The target was the Stage 0 sporulation protein A homolog from Pseudobutyrivibrio: MKVLIVDDEIFALKTLERLLSQEDGVEILQAGDCYDAYMLYEEMHPDIVITDILMKGGIGGEWLIEKLLSLDSKAKIIVCSGRPKADLLKYKLMGAKHCIQKPVKYQELWDCIDDLI

The starting nanobody, numbered sequentially along its chain, was: QLQLVESGGGLVQPGGSLRLSCEASGFTLSKNNVGWYRQAPGKQRELVAFISTDGSTEHADSVKGRFTISRDNAKNTVYLQMNSLRPEDTAIYYCATPANYLPVPPPGPFYWGKGTPVTVSS

Backbone model:
Amino acid sequence: MKVLIVDDEIFALKTLERLLSQEDGVEILQAGDCYDAYMLYEEMHPDIVITDILMKGGIGGEWLIEKLLSLDSKAKIIVCSGRPKADLLKYKLMGAKHCIQKPVKYQELWDCIDDLI
Amino acid sequence: QLQLVESGGGLVQPGGSLRLSCEASGFTLSKNNVGWYRQAPGKQRELVAFISTDGSTEHADSVKGRFTISRDNAKNTVYLQMNSLRPEDTAIYYCATPANYLPVPPPGPFYWGKGTPVTVSS
């Protein structure tokens, strides 16, 4: 299973990598911004994308959600965000499958992943 | 021609009920996530509820237990059943669907209906 993780903060990527690596059979792809994430998705076709919303450079995870779903209407997107829970409903309406409020916990992350596989 | 048309708004007393409808023309609502937003005077639009393509629903905490979103695929229509209405529910209610589901995307993330006004007062 290929999982693309997207966050502009190195510690956030490390946290997700640790949580994902606790299970066997996960290949982790990493991107530090939305443009790299889009290119990796197009090239590598990950099974799941896990993305933050607020990223440096003004192009955030909302753009990525729209672009990935335009490229692949079946894209499976999990949002991990520090935004209040009420704001996360918007991302689900946009087409994200799950939204997790930071800090990301092992059980919540793997419940979301298991629902998608 | 693509359209989202809301109806069912009106004046209602506190504690009353209304059923809003959002009917789509030119595309199939069951193939899209569909949401209800509301905008009270002087406030930002807020997401109230949505229904996903798989039929699952989500509601904002402020309306849980009082509002229920549902879909009738035969009528290409999404509903918002609003019960136990309060004066703070007074707003213009808008139907919305993500732009990326449409053949000609609008400039923003969502395509919107024109809205249906709801007033809750004595």
């Amino acid at each position: 299973m290929k999982v693309l993780i997207v966050d502009d903060e190195i510690f956030a990527l490390k946290t997700l990598e640790r949580l994902l690596s606790q299970e066997d059979g996960v290949e982790i792809l990493q991107a530090g911004d939305c443009y790299d994430a889009y290119m990796l998705y197009e090239e590598m076709h990950p099974d799941i994308v896990i993305t933050d919303i607020l990223m440096k450079g003004g192009i955030g995870g909302e753009w990525l959600i729209e672009k990935l779903l335009s490229l692949d209407s079946k894209a499976k997107i999990i949002v991990c965000s520090g935004r209040p829970k009420a704001d996360l409903l918007k991302y689900k309406l946009m087409g994200a499958k799950h939204c997790i409020q930071k800090p990301v916990k092992y059980q919540e992350l793997w419940d979301c992943i298991d629902d998608l596989i | 021609q693509l359209q989202l048309v809301e109806s069912g708004g009106g004046l209602v007393q506190p504690g009353g009920s209304l059923r809003l409808s959002c009917e789509a023309s030119g595309f199939t609502l069951s193939k899209n996530n569909v949401g209800w937003y509301r905008q009270a005077p002087g406030k930002q639009r807020e997401l109230v509820a949505f229904i996903s393509t798989d039929g699952s629903t989500e509601h904002a905490d402020s309306v849980k237990g009082r509002f229920t979103i549902s879909r009738d695929n035969a009528k290409n229509t999404v509903y918002l059943q609003m019960n136990s209405l309060r004066p703070e529910d007074t707003a213009i209610y808008y139907c919305a669907t993500p732009a990326n589901y449409l053949p000609v995307p609008p400039p923003g993330p969502f395509y919107w209906g024109k809205g249906t006004p709801v007033t809750v007062s004595s």

All structures and changes in binding were computed predictions, not laboratory measurements.

The first candidate changed Asn100 to Phe in the binder's CDR3 loop, and it came out ahead in the prediction. The asparagine had only grazed Glu66, Leu69 and Ser70 on a target helix, whereas the phenylalanine settled against Glu66 and Leu69. A broad nonpolar ring probably covered that leucine better than a short amide could. This became the template, the design on which further edits were made.

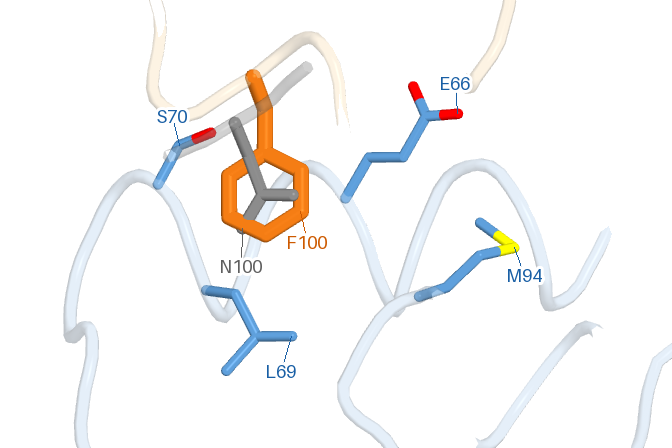
Asn100 to Phe, with the old side chain in gray, the new one in orange, and target residues Glu66, Leu69, Ser70 and Met94 in blue. The close-ups each come from a single predicted structure, whose polar contacts are dashed; the text goes by what most predictions agree on, which may be fewer bonds.

The next candidate combined Pro98 to Phe with Gly108 to Lys, both in CDR3, and predicted binding was far weaker. Pro98 had rested on the target's Met94, and Gly108 had just reached its Glu66. The variant could not be placed reliably on the target, so there were no new contacts to inspect, and the pair alone did not reveal which edit was responsible.

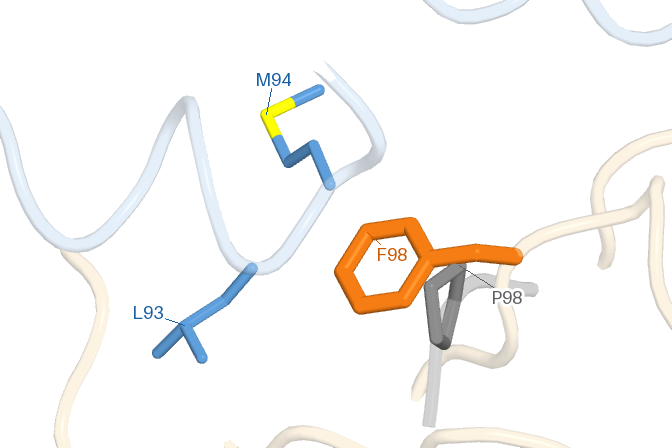
Pro98 to Phe, with target residues Leu93 and Met94.

Changing Tyr101 to Leu in CDR3 left predicted binding about the same. The tyrosine had made no consistent contact, and the leucine merely brushed the target's Leu69, apparently too little to matter. The template kept Tyr101.

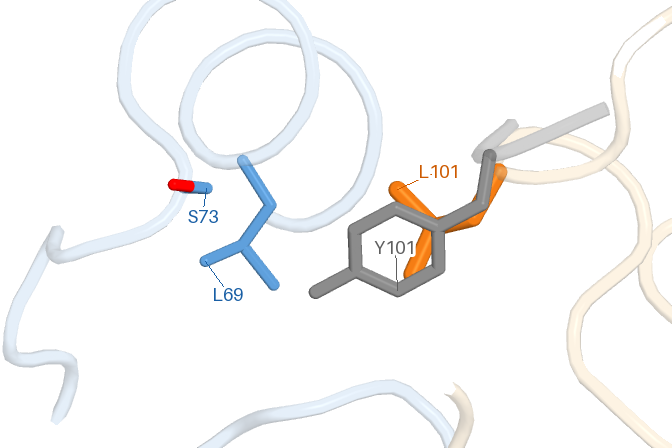
Tyr101 to Leu, with target residues Leu69 and Ser73.

In CDR1, Val34 to Leu came out roughly level with the template. Either side chain scarcely reached the target's Leu93. The binder's neighboring Asn33 lost its hydrogen bond to the backbone of target Lys92, though with no evident net cost. The edit was not kept.

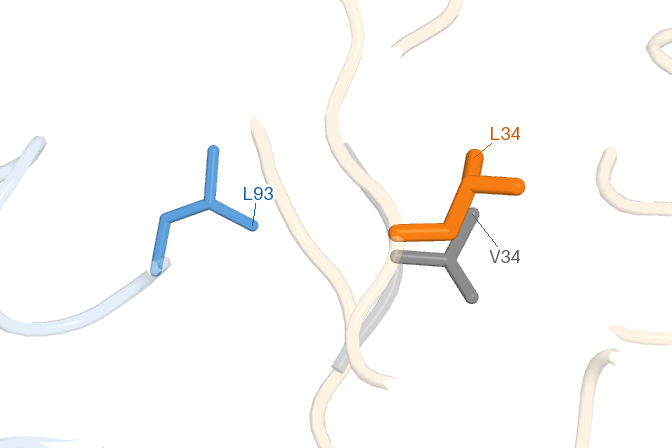
Val34 to Leu, with target residue Leu93.

With Gly35 to Asp in CDR1 and Phe50 to Met in CDR2, the nanobody was predicted to bind much worse. Phe50 had lain across Leu89, Lys92 and Leu93 on another target helix, with Gly35 at the edge of that same Leu93. No trustworthy complex emerged for the variant. A carboxylate beside a leucine may have been costly to bury, but neither edit was tested alone, and both were dropped.

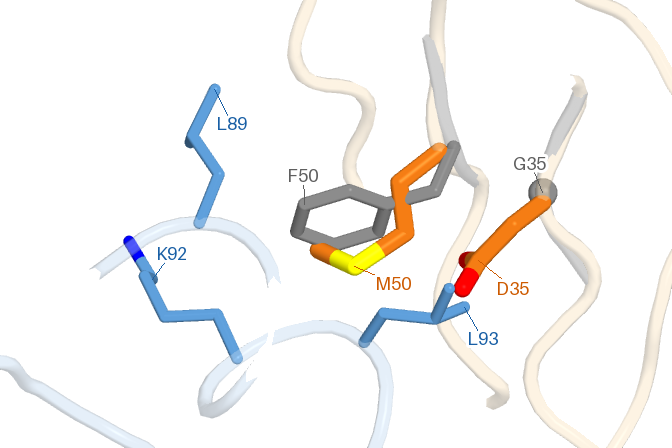
Phe50 to Met and Gly35 to Asp, overlaid on the template's pose, with target residues Leu89, Lys92 and Leu93.

Ser52 to Asn, in CDR2, had an essentially neutral predicted effect. Neither small polar residue stayed in contact with the target, which probably explained the indifference. Ser52 remained.

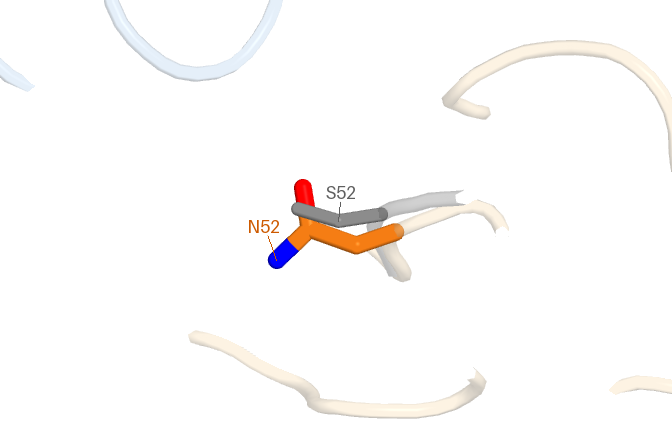
Ser52 to Asn, with no target residue near enough to be drawn.

Another candidate paired Glu58 to Tyr in CDR2 with Phe100 to Tyr, and it fell far behind in the prediction. Glu58 had leaned on the target's Leu89 and Lys92 and formed a salt bridge with that lysine, while Phe100 had covered target Glu66 and Leu69. The variant's position on the target was uncertain. Since a neutral tyrosine cannot form a salt bridge, the lost charge was a plausible cause, though not an isolated one. The template stood.

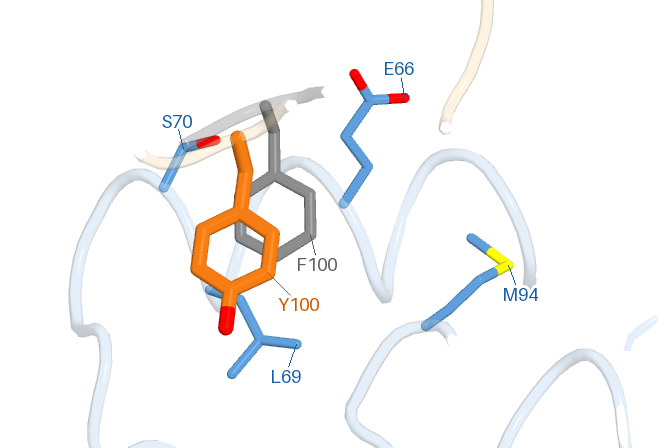
Phe100 to Tyr, with target residues Glu66, Leu69, Ser70 and Met94.

The candidate carrying Phe50 to Glu and Phe100 to Leu was expected to be a much weaker binder. It gave up one ring against the target's Leu89, Lys92 and Leu93 and another against its Glu66 and Leu69, and no dependable binding mode was found. Putting a charge against two leucines seemed the likelier problem, although the smaller residue at position 100 could have contributed. Neither edit was carried forward.

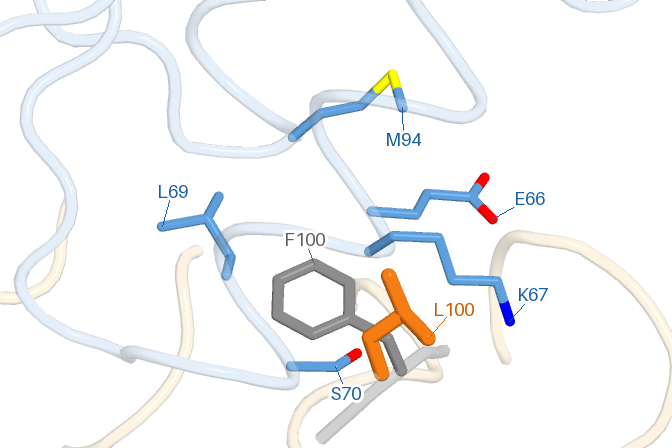
Phe100 to Leu, overlaid on the template's pose, with target residues Glu66, Lys67, Leu69, Ser70 and Met94.

For Gly35 to Ile together with Gly108 to Lys, the predicted effect was strongly negative. The glycines had lightly touched the target's Leu93 and Glu66, respectively, and the new complex was too uncertain to interpret. Glycine fits tight spaces and permits unusual backbone angles, so either replacement might have crowded the interface or distorted a loop. Both glycines stayed.

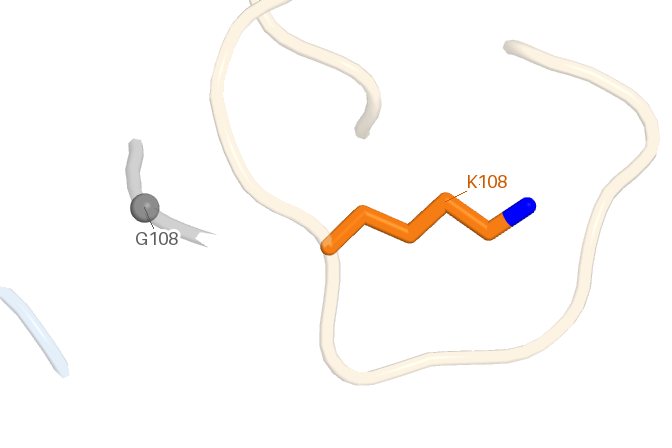
Gly108 to Lys, overlaid on the template's pose, with no target residue near enough to be drawn.

Pro98 to Phe was then tried alone, and it was predicted to bind far worse. Where the proline had sat against the target's Met94, the phenylalanine yielded no convincing fit. This edit was therefore damaging even without Lys108. Proline is compact and restrains the backbone, so the ring may have been too bulky, or CDR3 may have lost its shape. The template retained Pro98.

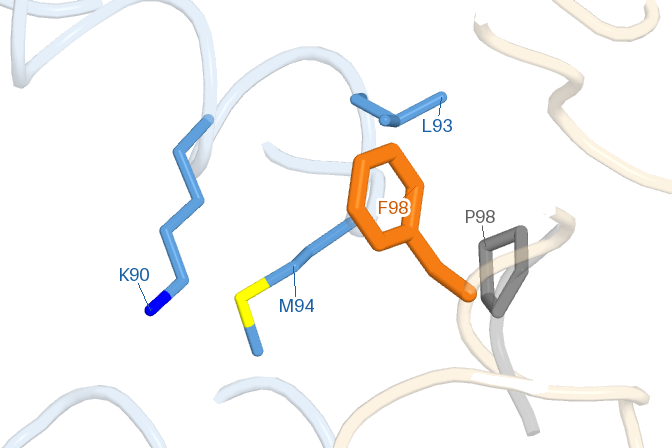
Pro98 to Phe, overlaid on the template's pose, with target residues Lys90, Leu93 and Met94.

Next came Phe50 to Leu, and predicted binding was stronger. The leucine met the same target residues as the phenylalanine, Leu89, Lys92 and Leu93, so the contacts alone did not explain the gain. Perhaps a smaller, branched hydrophobe nested more comfortably against the two leucines. This candidate became the template.

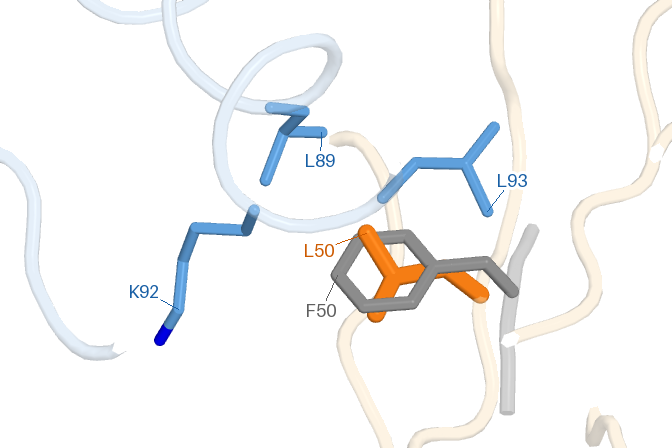
Phe50 to Leu, with target residues Leu89, Lys92 and Leu93.

Combining Phe100 to Val with Tyr101 to Phe made little difference to predicted binding. In this template, Phe100 rested only on the target's Leu69, and Tyr101 had no lasting partner. Val100 reached target Glu66, Leu69 and Ser70, while Phe101 met target Leu69 and Ser73. Touching more of the target thus brought no clear benefit, and the pair was set aside.

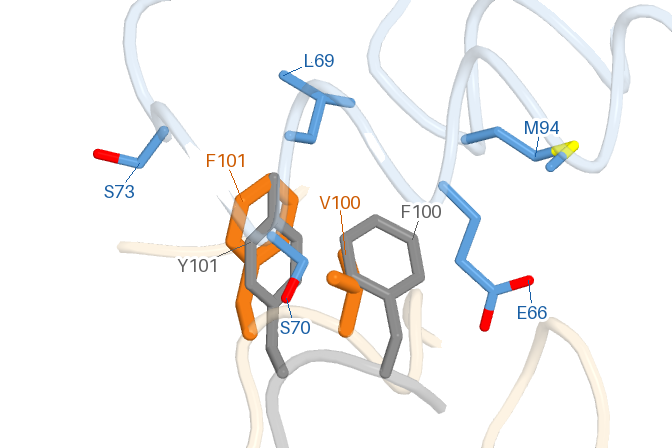
Phe100 to Val and Tyr101 to Phe, with target residues Glu66, Leu69, Ser70, Ser73 and Met94.

At the same positions, Phe100 to Tyr with Tyr101 to Leu had a positive predicted effect. Tyr100 kept the contact with the target's Leu69, added its Glu66, and hydrogen-bonded to the backbone of its Met94. Leu101 also pressed against target Leu69, which Tyr101 had not engaged. The new tyrosine seemed to offer both a ring for packing and a hydroxyl for anchoring. Leu101 alone had been neutral, but on an earlier template, so the credit belonged to the pair. Both edits entered the template.

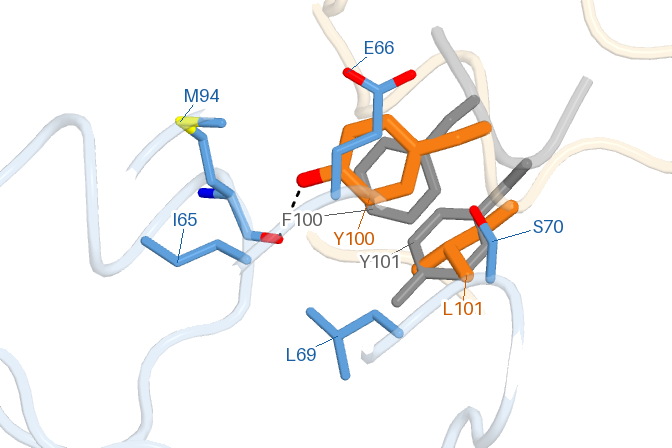
Phe100 to Tyr and Tyr101 to Leu, with target residues Ile65, Glu66, Leu69, Ser70 and Met94.

Back in CDR1, Asn33 to Val came out far behind in the prediction. The asparagine had lain against the target's Leu93 and hydrogen-bonded to the backbone of its Lys92 and Leu93. Valine preserved the packing, but its side chain could make neither bond. Losing the Lys92 bond had been tolerated in the Leu34 candidate, so the cost here probably came from losing both. Asn33 was retained.

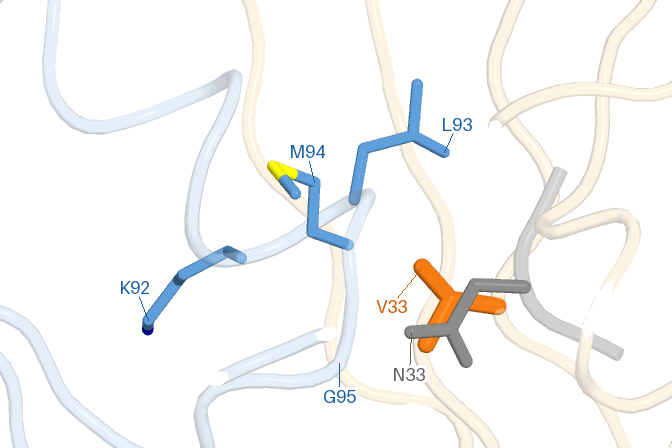
Asn33 to Val, with target residues Lys92, Leu93, Met94 and Gly95.

When Asn33 to Thr was joined by Tyr100 to His, predicted binding was much weaker. Both original residues had hydrogen-bonded to the target's backbone, Asn33 at Lys92 and Leu93 and Tyr100 at Met94, and the variant found no well-defined placement. Threonine and histidine are polar too, but may have been too short to reach the same partners. Their effects could not be separated, and the template was unchanged.

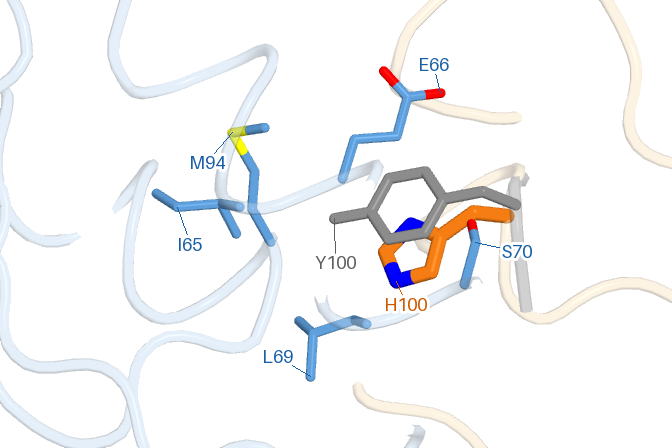
Tyr100 to His, with target residues Ile65, Glu66, Leu69, Ser70 and Met94.

With Tyr100 to Gln alone, the nanobody was expected to be a far weaker binder. Glutamine kept the hydrogen bond to the backbone of target Met94 but no longer lay against target Glu66 and Leu69, and the binder's Leu101 also lost its hold on that leucine. The hydrogen bond apparently could not make up for the missing packing, so Tyr100 stayed.

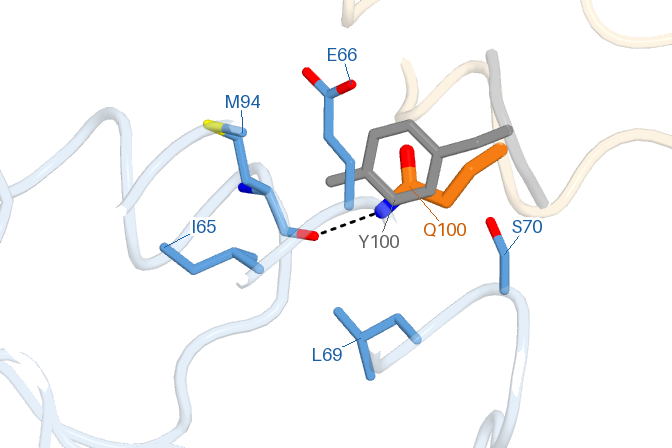
Tyr100 to Gln, with target residues Ile65, Glu66, Leu69, Ser70 and Met94.

The best design overall differed from the start by Phe50 to Leu, Asn100 to Tyr and Tyr101 to Leu. It was predicted to bind far better than the starting nanobody, and its interface was modelled with confidence.

Its sequence was: QLQLVESGGGLVQPGGSLRLSCEASGFTLSKNNVGWYRQAPGKQRELVALISTDGSTEHADSVKGRFTISRDNAKNTVYLQMNSLRPEDTAIYYCATPAYLLPVPPPGPFYWGKGTPVTVSS

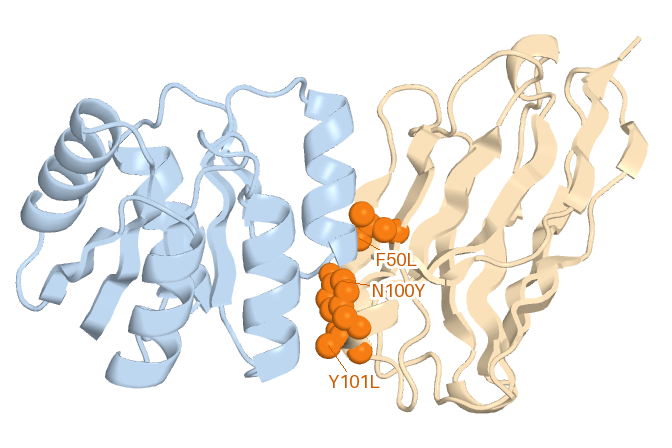
The whole final complex, with the target in pale blue, the binder in pale orange, and side chains that differ from the start as orange spheres.

Taken together, the predictions favored a binder that covered nonpolar patches on two target helices and added a few well-placed polar anchors. Around the target's Leu89, Leu93 and Met94, that cover came from framework Tyr37 and Leu47 along with Leu50, Pro98 and Phe110, although only positions 50 and 98 were varied. The favored anchors were an asparagine at binder position 33, bonding to the target's backbone, and probably an acidic residue at 58, facing target Lys92. Over the target's Glu66 and Leu69, the preferred pairing was tyrosine at 100, which both packed and hydrogen-bonded, with leucine at 101.

The predictions argued against a bulky ring at 98, a side chain unable to hydrogen-bond at 33, and a polar residue at 100 that gave up the packing. Less certainly, because those edits came only in pairs, they also disfavored adding a charge at 50, removing the charge at 58, and replacing the glycines at 35 and 108 with larger residues.